Side-chain changes in a minibinder against a Listeria DUF3885 protein

The binder covered a largely helical surface of a DUF3885 domain-containing protein from Listeria, possibly one domain of a longer chain. Tyrosines, leucines and a phenylalanine lined this surface, alongside an acidic patch and a rim of basic side chains. All structures and outcomes described here were computed, and none was checked by experiment.

Target sequence: MPILTSVEVEKRIKKLINVEKCLPQQVFLNPEKYNFYFEEPEAIYMDTKEFIHMIKQIVEITQDEKAYISEILGEKKFLQKSITILNLRETIDFTQSEANIVENLDFENITETTIFLYCYMYFPSEQLFLFVNEYSDTALLAVDKKLDIDIPWYDVKTFLTVENLGMKDRLYRKFRKRLIKSYSKHV

Starting binder, 68 residues: SKEEKVEKLIEEFKEFLDEFIPKAREKVIETFDQADEDPTPEEIEEVVGRVINTATQLFVKYIRKLLN

In silico complex, binder last:
Amino acid sequence: MPILTSVEVEKRIKKLINVEKCLPQQVFLNPEKYNFYFEEPEAIYMDTKEFIHMIKQIVEITQDEKAYISEILGEKKFLQKSITILNLRETIDFTQSEANIVENLDFENITETTIFLYCYMYFPSEQLFLFVNEYSDTALLAVDKKLDIDIPWYDVKTFLTVENLGMKDRLYRKFRKRLIKSYSKHV
Amino acid sequence: SKEEKVEKLIEEFKEFLDEFIPKAREKVIETFDQADEDPTPEEIEEVVGRVINTATQLFVKYIRKLLN
């Protein structure tokens, strides 16, 4: 599969996500395609082995070879390069890109060595998508409903009840209640 | 040397934090506005403090890996 440019990644994200919205709103243009799973972002960068294992099980099925980390569209980039490419299966040598700043990193290293607080992780198969929002203490993993795979993250209703740093916090609790409205169809 | 690289990275991280903090406050306000919440100044600083702590912990992990 060809390496995507930052422009192509942004174009593809805009076909999946309404970039004028953010959590706790429903940001997906076609939400019925996905099941949505939630965790605190700490699961990504403090429990990295479990996170990497989960993603590798999914991409074994989807056959994605690369993932693309993009900061939230419409915001000035102040933490990371405009796009980072993760090798999910094999390392491919990236010598140049149209983005001018491309890091070719093995997936096992990226979550321990990259400071990303508010970003998308785009998978070209579009059978999974990750959104990390440290400000709301929320990470959202969208997984295509057709995939028969056990995801160890929480559904939206369970996520409200999980004890965490935000359980007593007025802001986080209300944020999670709004997530239920957006991500739980009439349940 | 590794030590010189680490010192340079620490300076870059300090500069990042100086630029990051005011933008983080704005992002907190925007984030909770989407949830129909108007955070108090104390609530804003609490969330920003948590985000800064996370960023710092990730940076420390990175530095430790470089020195290893």

The binder consisted of two helices joined by a loop. Its first helix lay against target Leu117, Tyr118, Tyr135 and Phe175, and the acidic loop faced target Arg170, Lys174 and Arg178. The second helix ran from target Leu171 past Glu134 to Tyr45 and Met46. In each round, a script changed binder residues in the best design so far, called the parent, and the variant was compared with that parent.

Round 1 combined Asp36→Pro and Glu37→Ala in the loop with Tyr62→Lys in the second helix, and scored far below the parent. Both loop positions lost their salt bridges to the target's basic rim. Lys62 settled against target Glu108, but the binder shifted and its Thr31 left target Tyr135 and Ser136. Removing the loop's charge was a likely cause, although the changes were not tested separately.

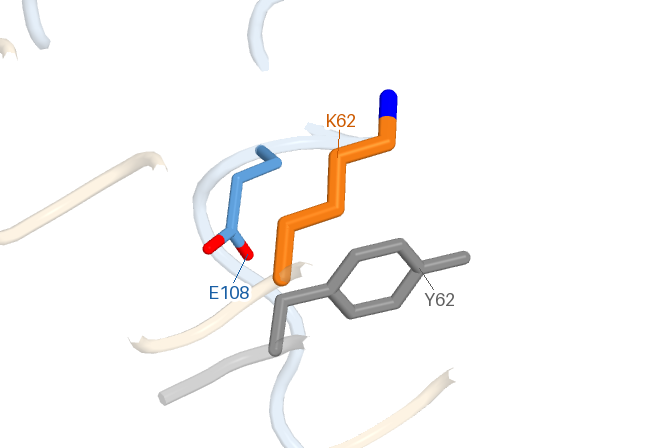
Tyr62→Lys near target Glu108, with the parent laid onto the new pose; in the close-ups, old side chains are gray, new ones orange and target residues blue. Dashes in these pictures mark polar contacts in a single prediction; the description keeps to bonds found in a majority of the models.

In round 2, Glu37→Met and Val51→His gave a variant predicted to bind much more weakly. Met37 lay against target Leu171, Lys174 and Phe175, but could not replace the glutamate's salt bridges. His51, in the second helix, kept the valine's contacts with target Glu134 and Tyr135 and added a hydrogen bond to Glu134. The pose moved, perhaps because of the missing charge or the bulkier ring.

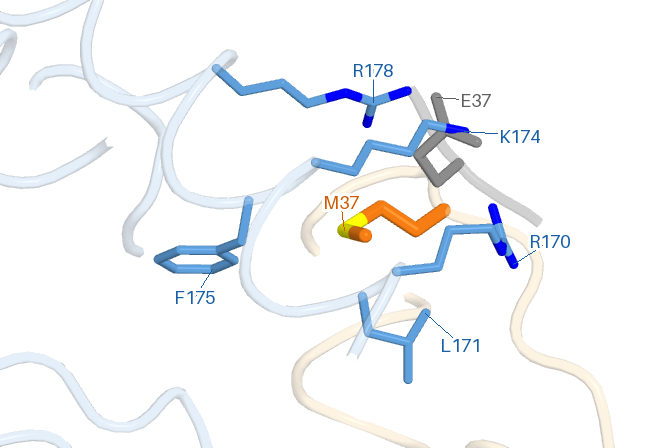
Glu37→Met with target Arg170, Leu171, Lys174, Phe175 and Arg178.

Round 3 introduced Glu43→Asp, Val47→Ala and Phe59→His, all in the second helix, and scored about level with the parent, which was retained. The shorter Asp43 stayed on target Leu171 but lost the salt bridge to Arg170, and Ala47 gave up contact with target Tyr135. New packing of His59 and binder Phe16 on target Ile110, and of binder Phe20 on target Thr114, may have offset these losses.

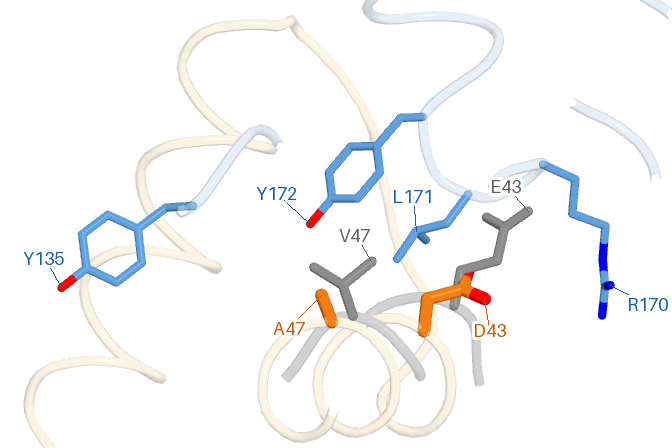
Glu43→Asp and Val47→Ala with target Tyr135, Arg170, Leu171 and Tyr172.

With Phe16→Leu, Ala24→His and Glu43→Tyr, round 4 scored far below the parent. Position 16 had no persistent contact before or after. His24, in the first helix, reached target Leu117 and hydrogen-bonded to Tyr135, while Tyr43 traded its salt bridge for packing on target Tyr172. The binder was displaced, and its Phe32 came away from target Leu171 and Phe175, suggesting that the larger side chains gained contacts at the expense of the original fit.

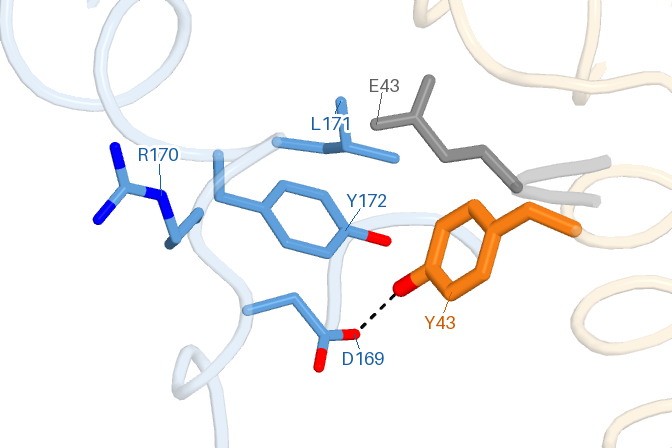
Glu43→Tyr with target Asp169, Arg170, Leu171 and Tyr172.

Round 5 tested Asp36→Thr, Glu43→Lys and Glu46→Leu, and predicted binding was far weaker. No reliable pose emerged, so the new contacts could not be assessed. Leu46 removed a negative charge from beside target Asp169, but the other changes removed the partners of target Arg178 and Arg170. A lysine facing Arg170 would also be expected to repel it.

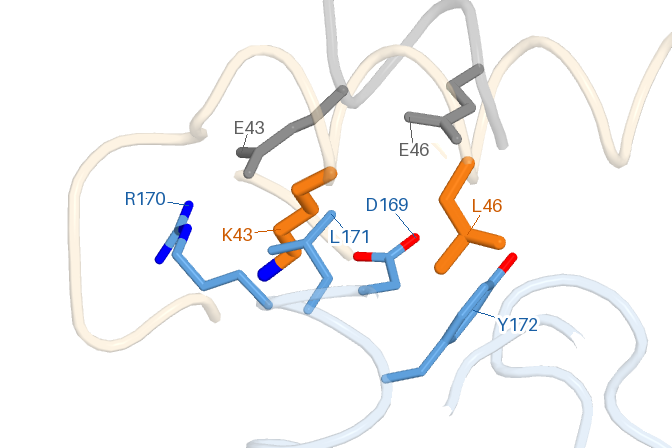
Glu43→Lys and Glu46→Leu, laid onto the parent's pose, with target Asp169, Arg170, Leu171 and Tyr172.

Ala24→Gly, Glu37→Gln and Arg50→Gly followed in round 6, which scored far below the parent. The binder again could not be placed with confidence. In the parent, Arg50 reached from the second helix to form salt bridges with target Glu134 and Asp137 and a hydrogen bond with Tyr172. Glycine could supply none of these, and glutamine neutralized position 37. The glycines may also have loosened both helices.

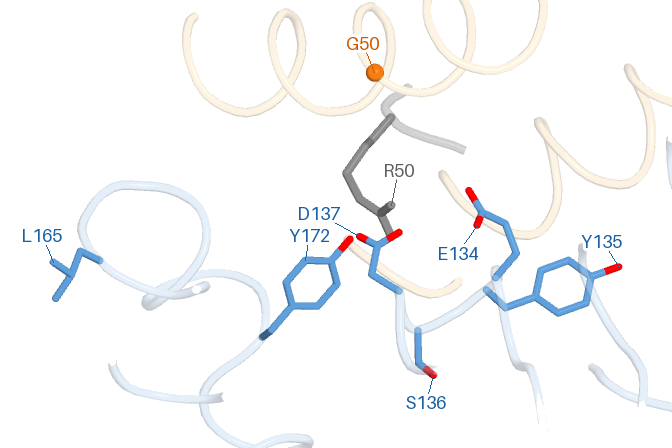
Arg50→Gly with target Glu134, Tyr135, Asp137 and Tyr172.

The round 7 variant, carrying Phe20→Val, Lys27→Leu and Lys65→Gln, was predicted to bind far more weakly. In the first helix, Val20 no longer reached target Leu117, whereas Leu27 preserved the lysine's packing on target Tyr118 and Tyr135. Position 65 only grazed the target with either side chain. Loss of the aromatic ring was the most apparent explanation.

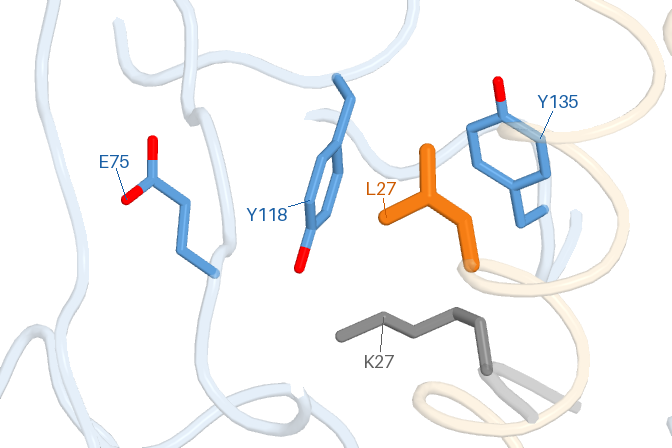
Lys27→Leu with target Glu75, Tyr118 and Tyr135.

Round 8 brought together Ala35→Ser, Glu43→Asn and Ala55→Glu, and scored far below the parent. Its binding position was too uncertain to interpret. Ala35, at the end of the first helix, had rested on target Pro24 and Phe175, and Ala55, in the second, lay close to target Leu117. Polar groups probably suited these nonpolar surroundings poorly, and Asn43 offered no charge to target Arg170.

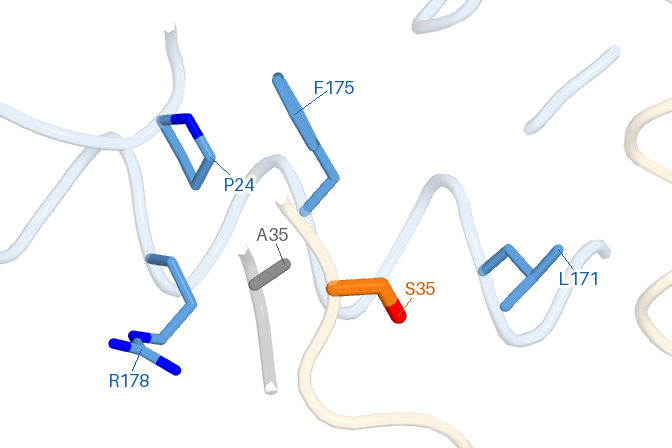
Ala35→Ser, laid onto the parent's pose, with target Pro24, Leu171, Phe175 and Arg178.

For round 9, the changes were Phe13→Leu, Phe32→Met and Leu58→Tyr, and predicted binding fell far short of the parent's. Phe32 had nestled among target Leu171, Tyr172 and Phe175, of which methionine kept only Leu171. Tyr58 stayed on target Tyr45 and reached Phe116, but neighboring binder Gln57 left target Met46. Position 13 made no lasting contact either way. The reduced aromatic packing at position 32 plausibly contributed.

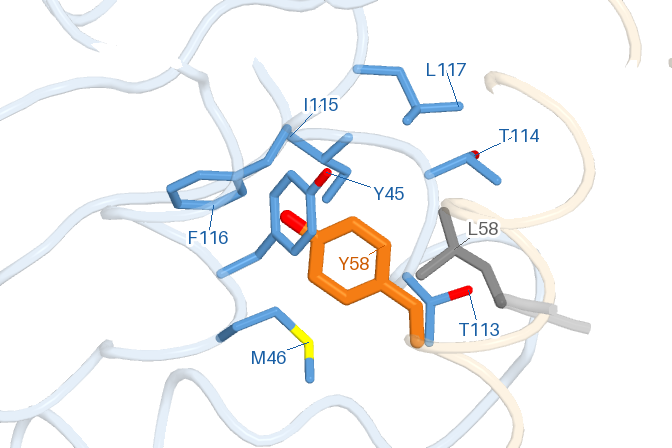
Leu58→Tyr with target Tyr45, Met46, Phe116 and Leu117.

Round 10, with Phe16→Tyr, Lys27→Pro and Asn68→Ser, scored below the parent. Tyr16 gained a hydrogen bond to target Glu71, and the terminal Ser68 remained clear of the target. Pro27 kept the packing on target Tyr118 and Tyr135 and added Gly74, but proline lacks the backbone hydrogen that a helix needs. Distortion could explain why binder Thr31 left target Tyr135 and binder Glu26 approached the like-charged target Glu75.

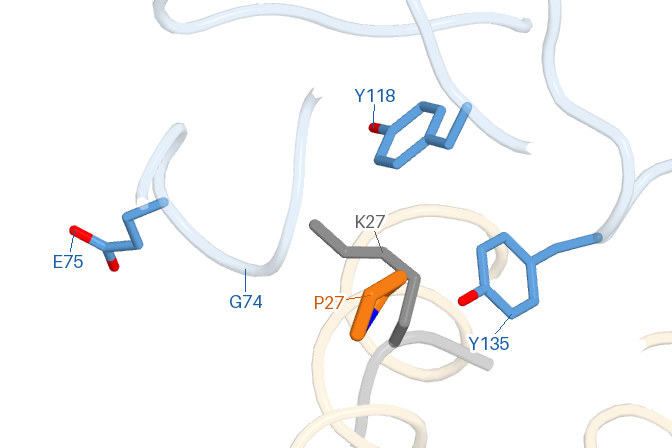
Lys27→Pro with target Gly74, Glu75, Tyr118 and Tyr135.

Round 11 paired Glu37→Asp with Lys61→Arg, and the variant was predicted to bind more tightly. Asp37 kept the salt bridge to target Arg170 and still lay against Lys174, though without a salt bridge there. Beside it, binder Asp36 gained a backbone hydrogen bond to target Lys174 and packing on Arg178. Arg61, in the second helix, preserved the hydrogen bond to the backbone of target Tyr45. The shorter acid may have seated the loop better, although the effect of Arg61 could not be separated. This variant became the parent.

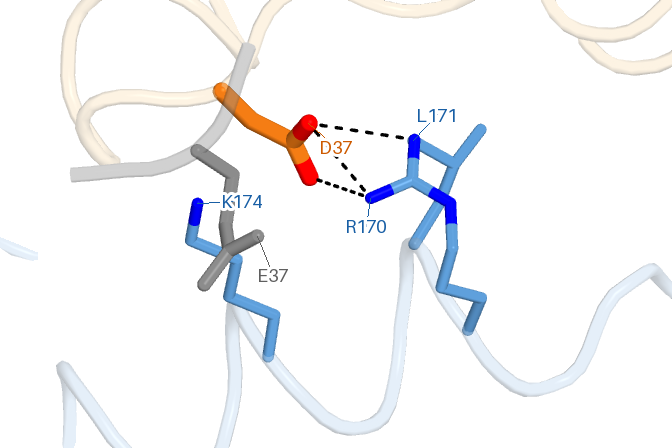
Glu37→Asp with target Arg170, Leu171 and Lys174.

In round 12, Gln34→Ala, Glu46→Lys and Ala55→Leu scored above the new parent. Lys46 formed a salt bridge with target Asp169, where the glutamate had made no stable contact. Leu55 packed against target Leu117, which alanine had only brushed, and Ala34 largely withdrew from target Cys22. Elsewhere, binder Phe20 reached target Tyr135 and binder Thr31 hydrogen-bonded to target Asn133. Complementary charge and fuller hydrophobic packing were both plausible contributors, and all three changes were carried forward.

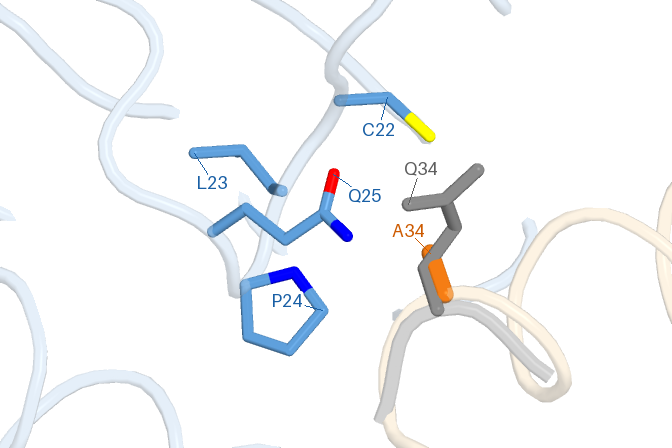
Gln34→Ala with target Cys22, Leu23, Pro24 and Gln25.

Round 13 applied Thr31→Ile and Arg50→Ile, which weakened predicted binding. Ile31 stayed on target Tyr135 but lost Ser136 and the hydrogen bond to Asn133. Ile50 packed on target Lys168 and Tyr172, giving up the arginine's hydrogen bonds and its salt bridges to target Glu134 and Asp137. Added nonpolar contact apparently did not compensate for these polar interactions.

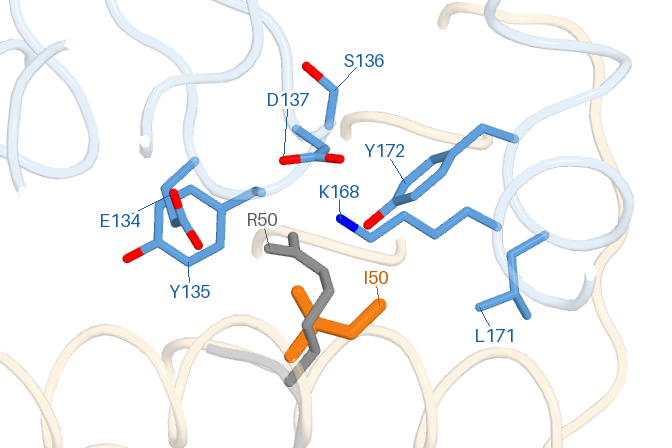
Arg50→Ile with target Glu134, Asp137, Lys168 and Tyr172.

Lys27→Ile, Ile52→Val and Arg64→Glu, in round 14, left predicted binding essentially unchanged, and the parent was kept. Ile27 lost a hydrogen bond to the backbone of target Leu73 but still packed on Tyr118 and Tyr135, while positions 52 and 64 stayed out of the interface. The hydrocarbon portion of Lys27 therefore seemed more important than its charge, consistent with Phe20→Val being the more damaging change in round 7.

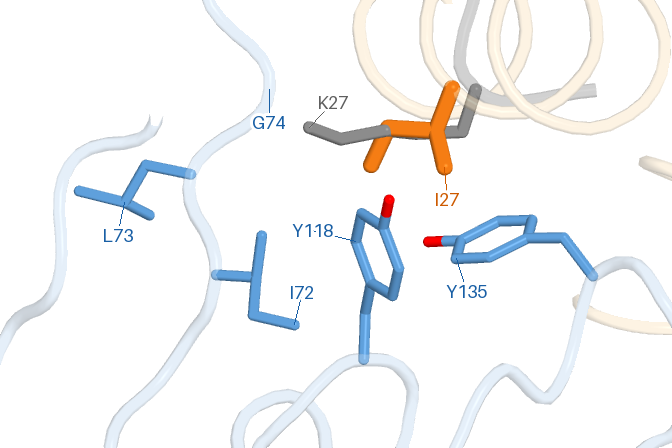
Lys27→Ile with target Leu73, Gly74, Tyr118 and Tyr135.

Round 15 comprised Ala34→Thr, Val47→Ile and Tyr62→Asn, and scored below the parent. Thr34 remained marginal to the interface, and Asn62 retained contact with target Glu108. Ile47 extended the valine's packing from target Tyr172 to Tyr135 and Leu171, while binder Asp36 lost its packing on target Arg178. These contacts did not clearly account for the decline.

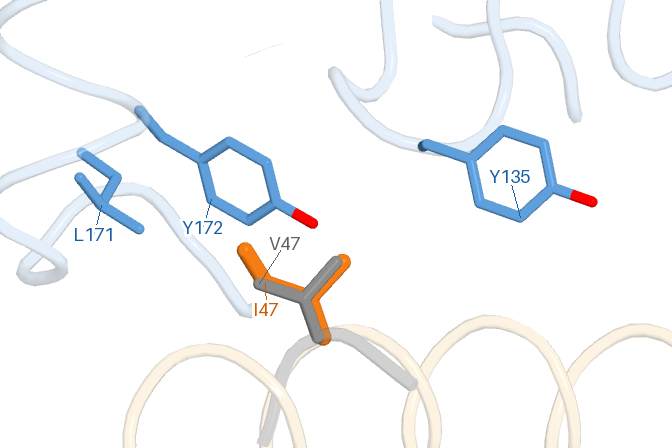
Val47→Ile with target Tyr135, Leu171 and Tyr172.

The changes of round 16, Phe32→Tyr, Ala35→Glu and Val51→Thr, were predicted to weaken binding greatly. Tyr32 added a hydrogen bond to the backbone of target Tyr135, Glu35 added a salt bridge to target Arg178, and Thr51 kept the valine's neighbors. However, binder Phe20 and Thr31 both left target Tyr135, and Thr31 lost its bond to target Asn133. The new polar groups may have been costly to bury or may have disturbed the first helix.

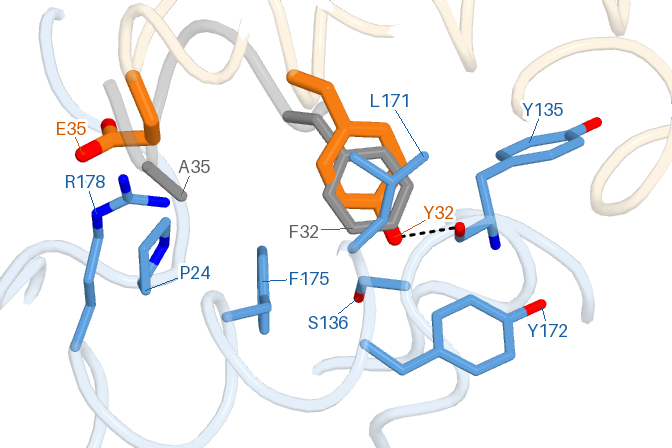
Phe32→Tyr and Ala35→Glu with target Pro24, Tyr135, Leu171, Tyr172, Phe175 and Arg178.

Round 17 combined Leu9→Trp with Glu43→Asp and scored below the parent. Position 9, in the first helix, did not engage the target in either form. Asp43 lost the salt bridge to target Arg170, as did binder Asp37, and binder Pro39 left target Leu171. Because Asp43 had been tolerated alongside other changes in round 3, its cost may depend on context, or Trp9 may have contributed.

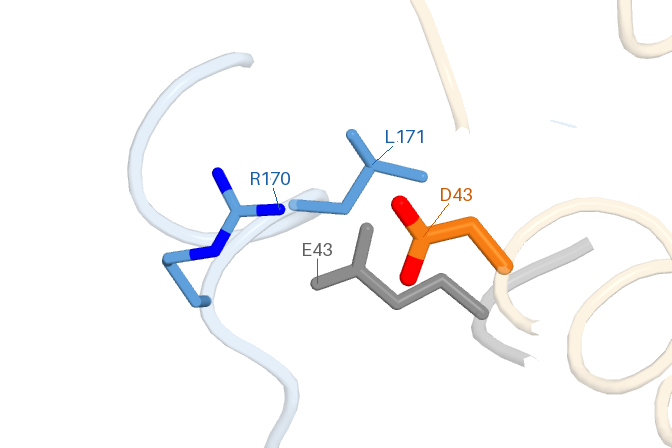
Glu43→Asp with target Arg170 and Leu171.

The best design overall was that of round 12, which carried Gln34→Ala, Glu37→Asp, Glu46→Lys, Ala55→Leu and Lys61→Arg. It scored above the starting binder, and its interface was predicted with confidence.

Final sequence: SKEEKVEKLIEEFKEFLDEFIPKAREKVIETFDAADDDPTPEEIEKVVGRVINTLTQLFVRYIRKLLN

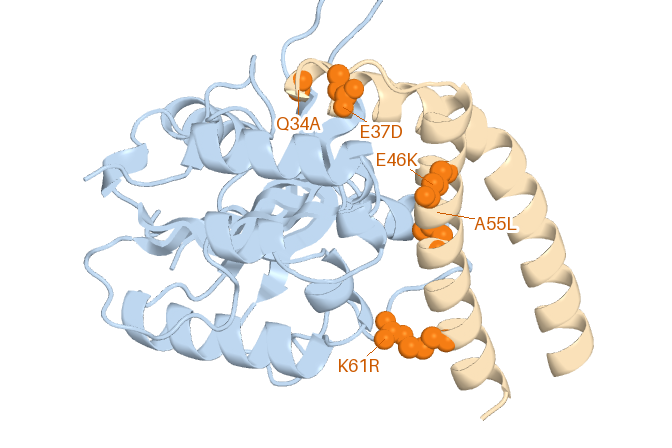
The final complex, with the target in pale blue, the binder in pale orange and side chains that differ from the start as orange spheres.

Although no change was tested alone, the predictions favored a binder that matched the target's charges around a nonpolar center. This meant acids at binder positions 36, 37 and 43 facing the basic rim, with aspartate at 37 and probably glutamate at 43. It also meant lysine at 46 opposite target Asp169, and arginine at 50 for target Glu134 and Asp137.

The favored packing came from binder Phe20 and Leu55 on target Leu117, binder Phe32 among target Leu171, Tyr172 and Phe175, and binder Leu58 on target Tyr45. Target Tyr135 was best served by binder Thr31, Val51 and a lysine or isoleucine at 27, with binder Ala35 remaining small beside target Pro24. The predictions argued against neutralizing the loop, putting glycine or proline in the helices, shrinking the interface phenylalanines, or adding polar groups at binder positions 32, 35, 51 and 55, even where these formed new bonds.